# Fitting a minibinder to 3-oxoacyl-ACP synthase

This site on 3-oxoacyl-ACP synthase mixes oily side chains with charges and exposed backbone groups. A binder has to cover the greasy surface without stranding polar atoms away from water, using side chains that fit the space available. Here, computed structures and interface predictions stand in for measurements and decide every ranking.

Target sequence: MKKTDSCTIEHSKITVNDALIFESQSETFHDFAKEAYKNLEISYPKFHKMDNLSKLAFLAAEMILKDENHSRTAVVFANRSSSLDTDFKYQESINSQENYFPSPAVFVYTLPNICVGEISIKHKMQTENAFFVLDEFDENFLNDYAEQILLSGKAEKVLCGWTELYQDNYKAFVYLLTL

Starting binder: MKLIDNFKSDFQKDFEKLKEQLDKKFEKFSEKILKILGDSEEVRKQLEKYKKEIYEVLEDRILN

In silico complex, binder last:
């Protein structure tokens, strides 16, 4: 298998294929993501309603997928923390009898694989996707799963990724695999 | 092999997969709410309204 492209997002920086393409002075993920969306000229209004884990995943995917045809590209993401950042917001919202019902958006985004769904919809992918919760980053696991998809002929490319976010501590590592 | 079938199946599979996961989370949530607030017609109406609202969010994110 060949890794054709990779993207890393951490410490207010976006790196594609070892080249720094965007850097912010922002100390928060919220401001970083907003600046990245604007400066990279992303045009997807639904981005603004995503939770932070999904925004992170989407930004990293956009750096690789761009405006090319990815109808035959699958998505396989994983992390350790699942949707912990949104889970925390959920828990805070139900701390009193007046707030037993979290916002509907917060509830939906406690599904960590929403981000994979949003990427698939944006790029009109006609393949399968998966999100795994693992004890630690395991690139061999992701590569083995992606290889089975490629060998089966269900996809021609697989976007693999590791996306972690809690508050303003975040890292994404996303890469594209072919046979 | 049938690319047209995969095309339609993959989109619908993504939404139905997420909807099934959301259903399971909602049922657990509903059980907790009924335990905390009591099982009454008013609480069940709030839960049904909330269920519709979370599905509207999912549809907006995935289908639109």
């Amino acid at each position: 298998m060949k890794k054709t492209d990779s993207c890393t997002i951490e410490h207010s920086k976006i790196t594609v294929n070892d080249a720094l393409i965007f850097e912010s002075q922002s100390e928060t993920f919220h401001d970083f993501a907003k600046e990245a969306y604007k400066n990279l000229e992303i045009s997807y209004p639904k981005f603004h309603k995503m939770d932070n884990l999904s925004k992170l995943a989407f930004l990293a995917a956009e750096m690789i997928l761009k405006d090319e045809n990815h109808s035959r590209t699958a998505v396989v993401f994983a992390n350790r923390s699942s949707s912990l950042d949104t889970d925390f917001k959920y828990q805070e919202s139900i701390n009193s009898q007046e707030n037993y019902f979290p916002s509907p958006a917060v509830f939906v985004y406690t599904l960590p694989n929403i981000c994979v769904g949003e990427i698939s919809i944006k790029h009109k992918m006609q393949t399968e996707n998966a999100f795994f919760v693992l004890d630690e980053f395991d690139e061999n696991f992701l590569n083995d799963y992606a290889e089975q998809i490629l060998l089966s002929g269900k996809a021609e490319k697989v976007l693999c990724g590791w996306t972690e976010l809690y508050q303003d501590n975040y890292k994404a590592f996303v890469y594209l695999l072919t046979l | 092999m049938k690319l047209i079938d995969n095309f339609k199946s993959d989109f619908q599979k993504d939404f139905e997969k997420l909807k099934e996961q959301l259903d399971k989370k909602f049922e657990k949530f509903s059980e907790k709410i009924l335990k905390i607030l009591g099982d009454s017609e008013e609480v069940r109406k709030q839960l049904e309204k909330y269920k519709k609202e979370i599905y509207e969010v999912l549809e907006d994110r995935i289908l639109n």

The 64-residue binder has a short N-terminal segment followed by two helices. Each mutant is made from the best design so far, the parent sequence, and compared with it. Residues numbered above 64 belong to the target, and lower numbers belong to the binder unless stated otherwise.

## F26L and E53A

What does a smaller side chain in each helix do?

Result: The mutant ranks about level with the parent sequence, which stays. L26 rests against the target's F107, which F26 only grazes, and A53 meets P104 just as glutamate does. That contact apparently needs no charge.

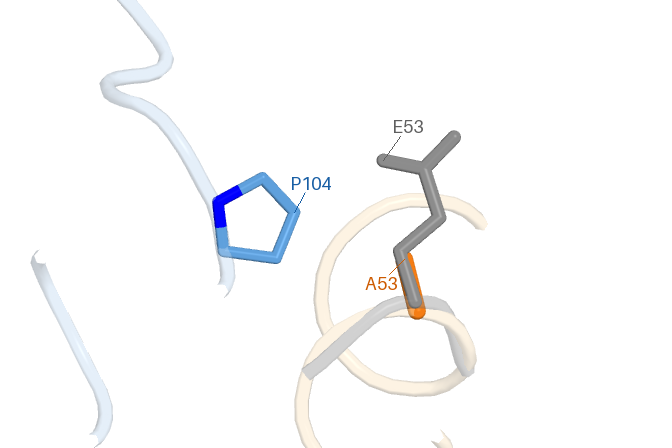
E53A beside the target's P104, with the old side chain gray, the new one orange and target residues blue. Each close-up shows one of several predicted models, with close polar atoms joined by dashes; only those that persist from model to model count as bonds in the text.

## F7L and I54V

How do an N-terminal leucine and a shorter side chain in helix 2 fare?

Result: The ranking hardly moves, and neither is kept. L7 loses phenylalanine's faint contact with Q126. V54, one carbon smaller than isoleucine, still reaches P104 and F107, suggesting some latitude in size.

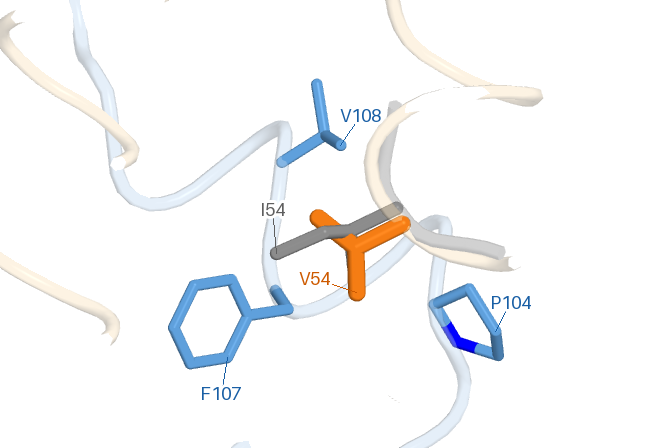
I54V with the target's P104, F107 and V108.

## K8E

What follows a charge reversal in the N-terminal segment?

Result: This mutant outperforms in silico and becomes the parent sequence. K8 has no stable partner, and E8 only brushes T127 and E128. Nearby, however, I4 gains contact with V133, while F7 meets N113 and forms a backbone hydrogen bond with N129. D14 loses its own bond to N129. Glutamate may act indirectly, favoring a pose in which the segment pairs with the target's strand.

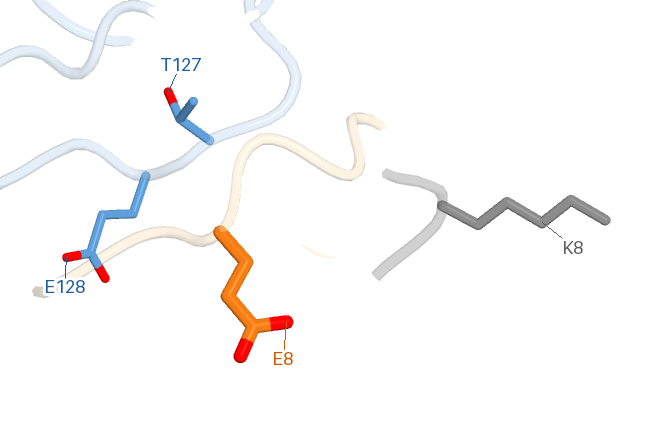
K8E near the target's T127 and E128, with the old binder laid onto the new pose.

## F11L and L58V

What if a hydrophobic residue in each helix shrinks?

Result: The pair ranks worse and is dropped. F11 lies against S120, I121 and K124, whereas L11 makes no lasting contact. V58 settles against V108, which L58 only skims. Uncovering the I121 patch is a plausible cost, though either mutation could be responsible.

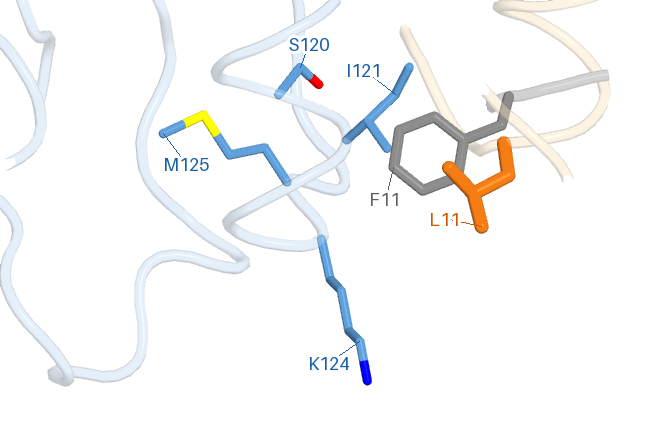
F11L with the target's S120, I121, K124 and M125.

## K25R and I62R

How does arginine do in both helices?

Result: It underperforms by a wide margin in silico. R25 stays against F107 and L111 and hydrogen-bonds to the backbone of T110, a modest change from lysine. R62 gives up isoleucine's contact with G117 and scarcely reaches I121. A charge beside that nonpolar surface may be costly, but its effect is not isolated.

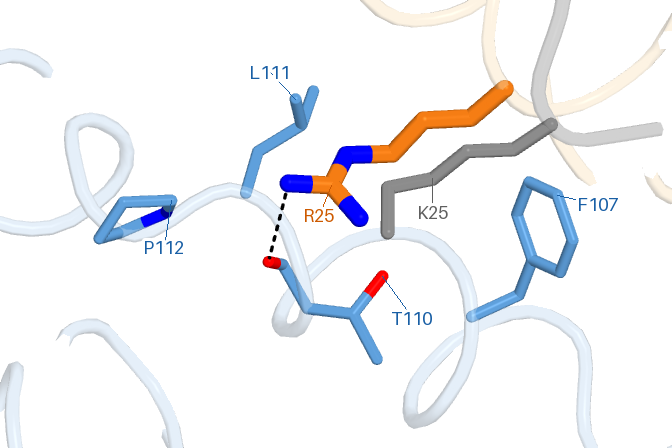
K25R with the target's F107, T110, L111 and P112.

## F11Q and F29V

What happens when glutamine and valine replace rings in helix 1?

Result: The mutant ranks worse. Q11 retains only I121. F29 spans Y90, I94, F101, P102 and F107, while V29 reaches just Y90 and F107. A new salt bridge from K25 to D87 apparently cannot offset the lost nonpolar coverage.

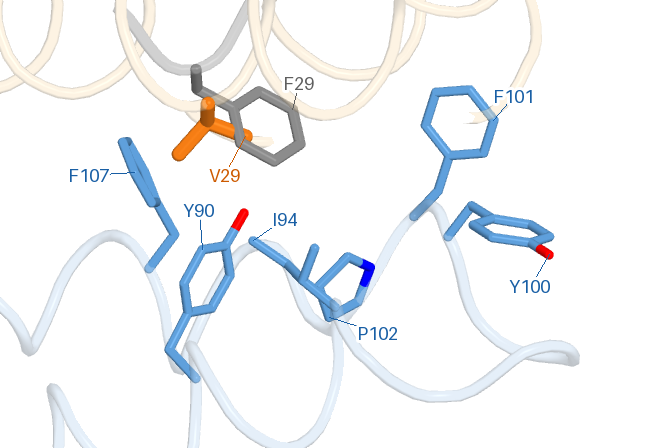
F29V among the target's Y90, I94, Y100, F101, P102 and F107.

## L22W and L58Y

How do large aromatics compare with these leucines?

Result: They rank far worse, and the leucines stay. W22 preserves contact with F107, V108 and L111, adding I114 and a hydrogen bond to the backbone of V108. Y58 loses even leucine's light touch on V108 and I114. The contacts do not explain so large a drop, although crowding is possible.

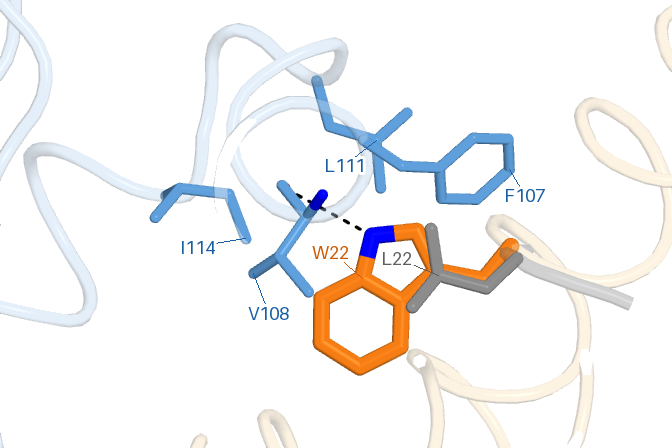
L22W with the target's F107, V108, L111 and I114.

## L47F and L63K

What do a ring and a positive charge bring to helix 2?

Result: In silico, the mutant underperforms heavily. F47 meets F101 as leucine does, and K63 loses a marginal contact with I121. The binder's distant strand also shifts its pairing, with I4 and D5 replacing K2 opposite V133. The local contacts offer no clear cause.

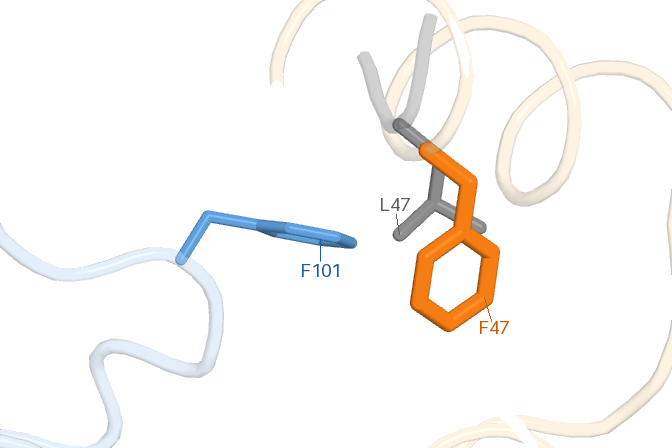
L47F beside the target's F101.

## F11P and D14M

What comes of proline and methionine early in helix 1?

Result: The pair ranks better, and both enter the parent sequence. P11 keeps I121 but releases S120 and K124. Where D14 only grazes N129, M14 lays a flexible, nonpolar chain across G117 and I121. Methionine may take over the ring's covering role while proline suits the start of a helix, but their contributions cannot be separated.

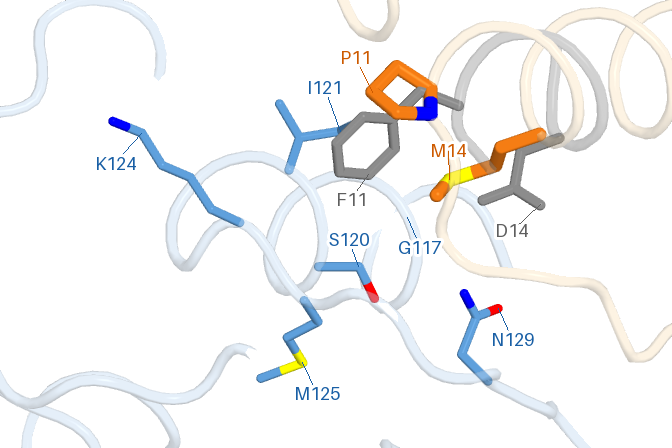
F11P and D14M with the target's G117, S120, I121, K124, M125 and N129.

## L58F

What does phenylalanine do at position 58 on its own?

Result: It ranks worse. F58 engages V108 and I114 more fully than leucine, but L22 loses V108 and P11 loses I121. The ring seems to gain its place at the expense of other binder residues.

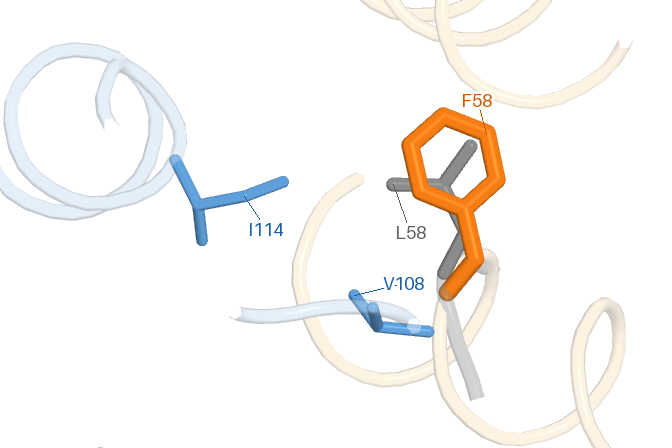
L58F beside the target's V108 and I114.

## E53Q

Does the charge at position 53 matter?

Result: The ranking is essentially unchanged, so E53 stays. Neutral glutamine sits against P104 as glutamate does. Together with the earlier alanine, this suggests that the carboxylate contributes little.

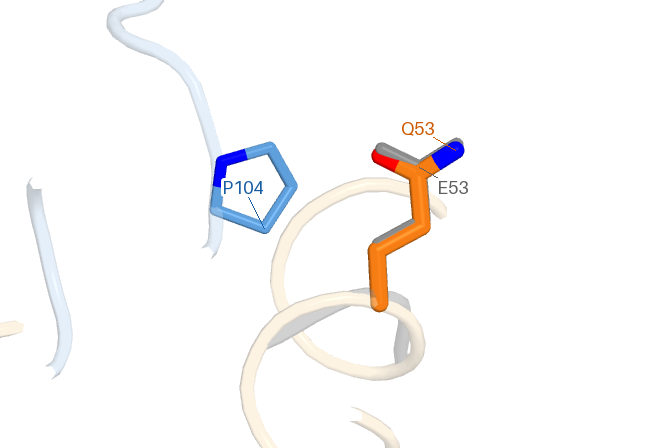
E53Q beside the target's P104.

## L18F and I62F

How does a new phenylalanine in each helix fare?

Result: The mutant outperforms the parent sequence in silico and replaces it. F18 extends leucine's contact with I114 to N113 and G117. F62 covers I114, G117 and I121, where I62 makes only glancing contact. Glycine has no side chain, so G117 plausibly leaves room for broad rings. Neither mutation is tested alone.

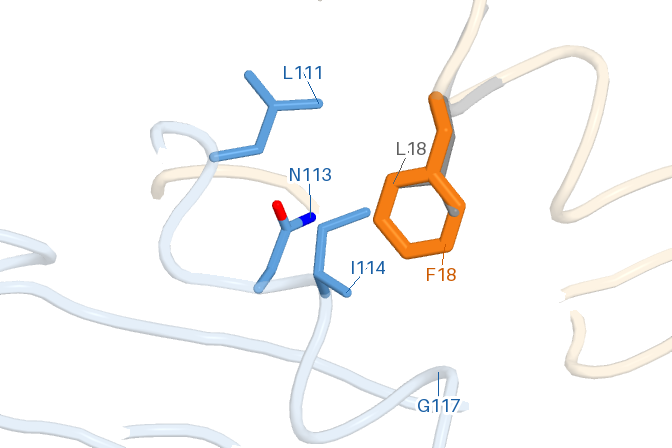
L18F with the target's L111, N113, I114 and G117.

## P11L

What if leucine takes the place of proline?

Result: The mutant ranks worse, and proline stays. Both residues touch I121, but with leucine, M14 loses G117. Proline's constrained backbone may help set the start of the helix, something a similar side-chain contact would not replace.

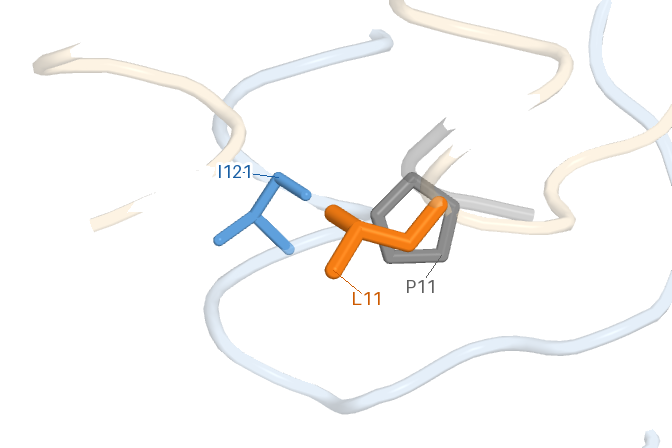
P11L beside the target's I121.

## F7L and I54L

How does leucine do in both the strand and helix 2?

Result: It is roughly a tie, and the parent sequence stands. L7 loses the ring's contact with N129 but keeps the backbone pairing. L54 meets P104 and F107, as isoleucine and valine do. M14 loses G117 here too, so that loss alone probably does not explain P11L.

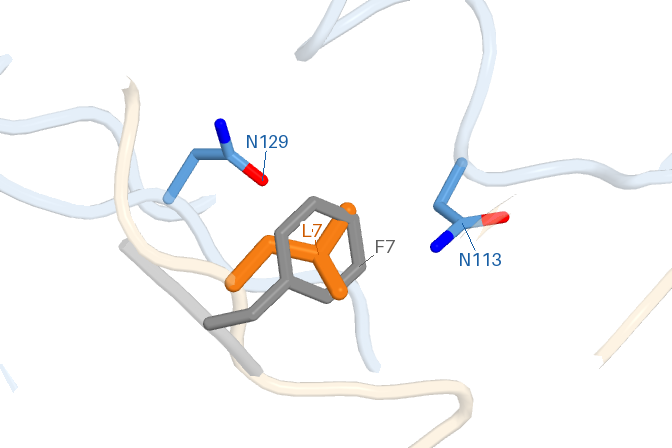
F7L with the target's N113 and N129.

## F7Y and F29V

What is the effect of tyrosine in the strand and valine in helix 1?

Result: This combination underperforms in silico. Y7 stays paired with N129 and adds a hydrogen bond to N113. V29 again loses I94, F101 and P102, and I33 again loses Y100. Since position 7 tolerates leucine, removing the ring at 29 is the likelier cause.

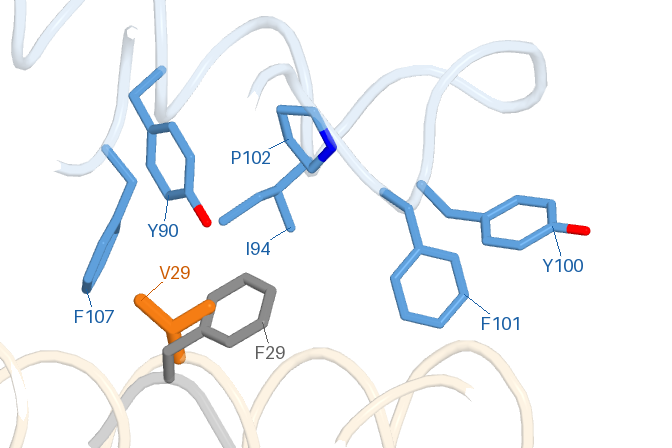
F29V with the target's Y90, I94, Y100, F101, P102 and F107.

## F7S and V57M

What about a small polar residue in the strand and a longer one in helix 2?

Result: The mutant ranks about the same and is not kept. S7 preserves the backbone bond to N129. M57 covers P104, A105 and V108 as valine does, its flexibility perhaps accommodating the extra length.

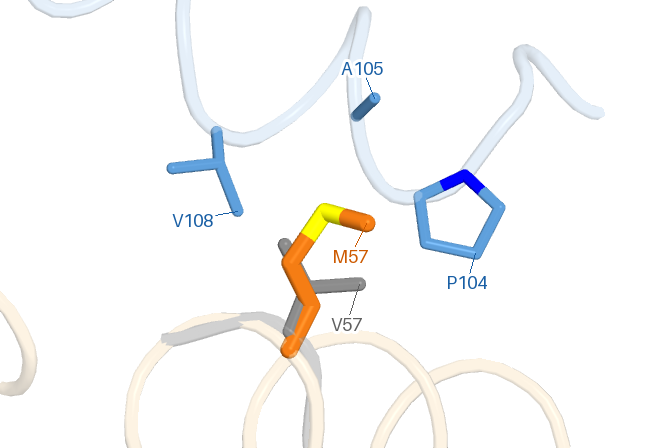
V57M with the target's P104, A105 and V108.

## F7V

How does valine alone compare at position 7?

Result: There is no appreciable change in rank, and F7 remains. V7 gives up side-chain contact with N129 while staying paired to its backbone, which suggests that this position works mainly through its main chain.

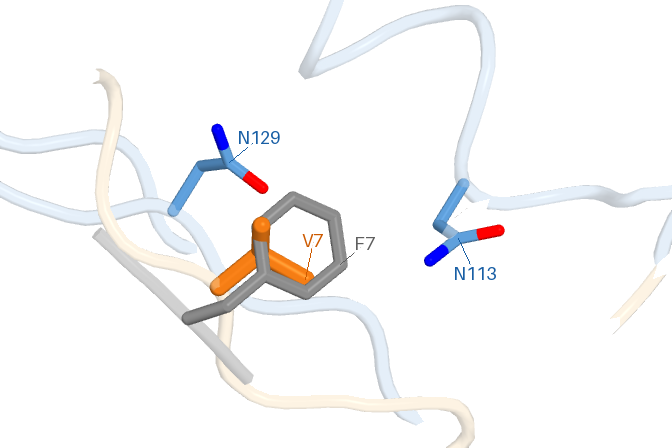
F7V with the target's N113 and N129.

## K8E, F11P, D14M, L18F and I62F together

The best design in the series carries these five mutations. It ranks far better than the start, and its interface is predicted with confidence.

Final binder: MKLIDNFESDPQKMFEKFKEQLDKKFEKFSEKILKILGDSEEVRKQLEKYKKEIYEVLEDRFLN

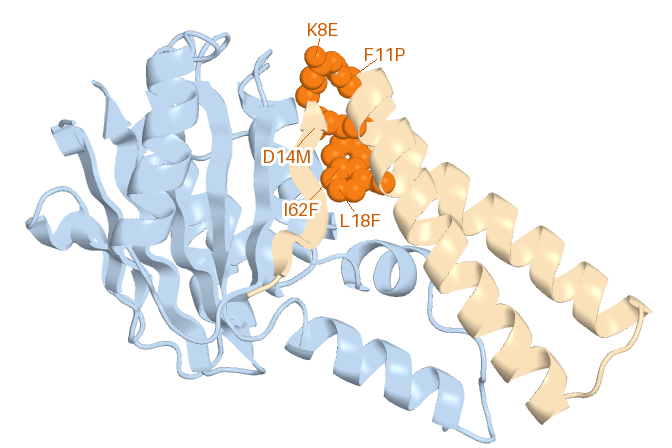
The final complex, with the target pale blue, the binder pale orange and side chains that differ from the start as orange spheres.

## What this target wants from a binder

The predictions favor an N-terminal strand paired with the target's N129, F131 and V133, with glutamate rather than lysine at binder position 8. They also favor nonpolar cover over I114, G117 and I121, supplied by M14, F18 and F62, with proline at 11.

Farther along helix 1, the favored design places an aromatic F29 among Y90, F101 and F107. It retains L22 against V108 and L111, and K25 bonded to T110. Y50 hydrogen-bonds to the backbone of P102, and R61 engages the target's K46, Y109 and E118, although neither binder position is varied.

Positions 7 and 53 appear tolerant, and 26, 54 and 57 accept the nonpolar alternatives tried. The predictions disfavor leucine at 11 and phenylalanine at 58. On the less certain evidence of paired mutations, they also argue against shrinking F29, enlarging L22 or L47, and placing a positive charge at 62 or 63.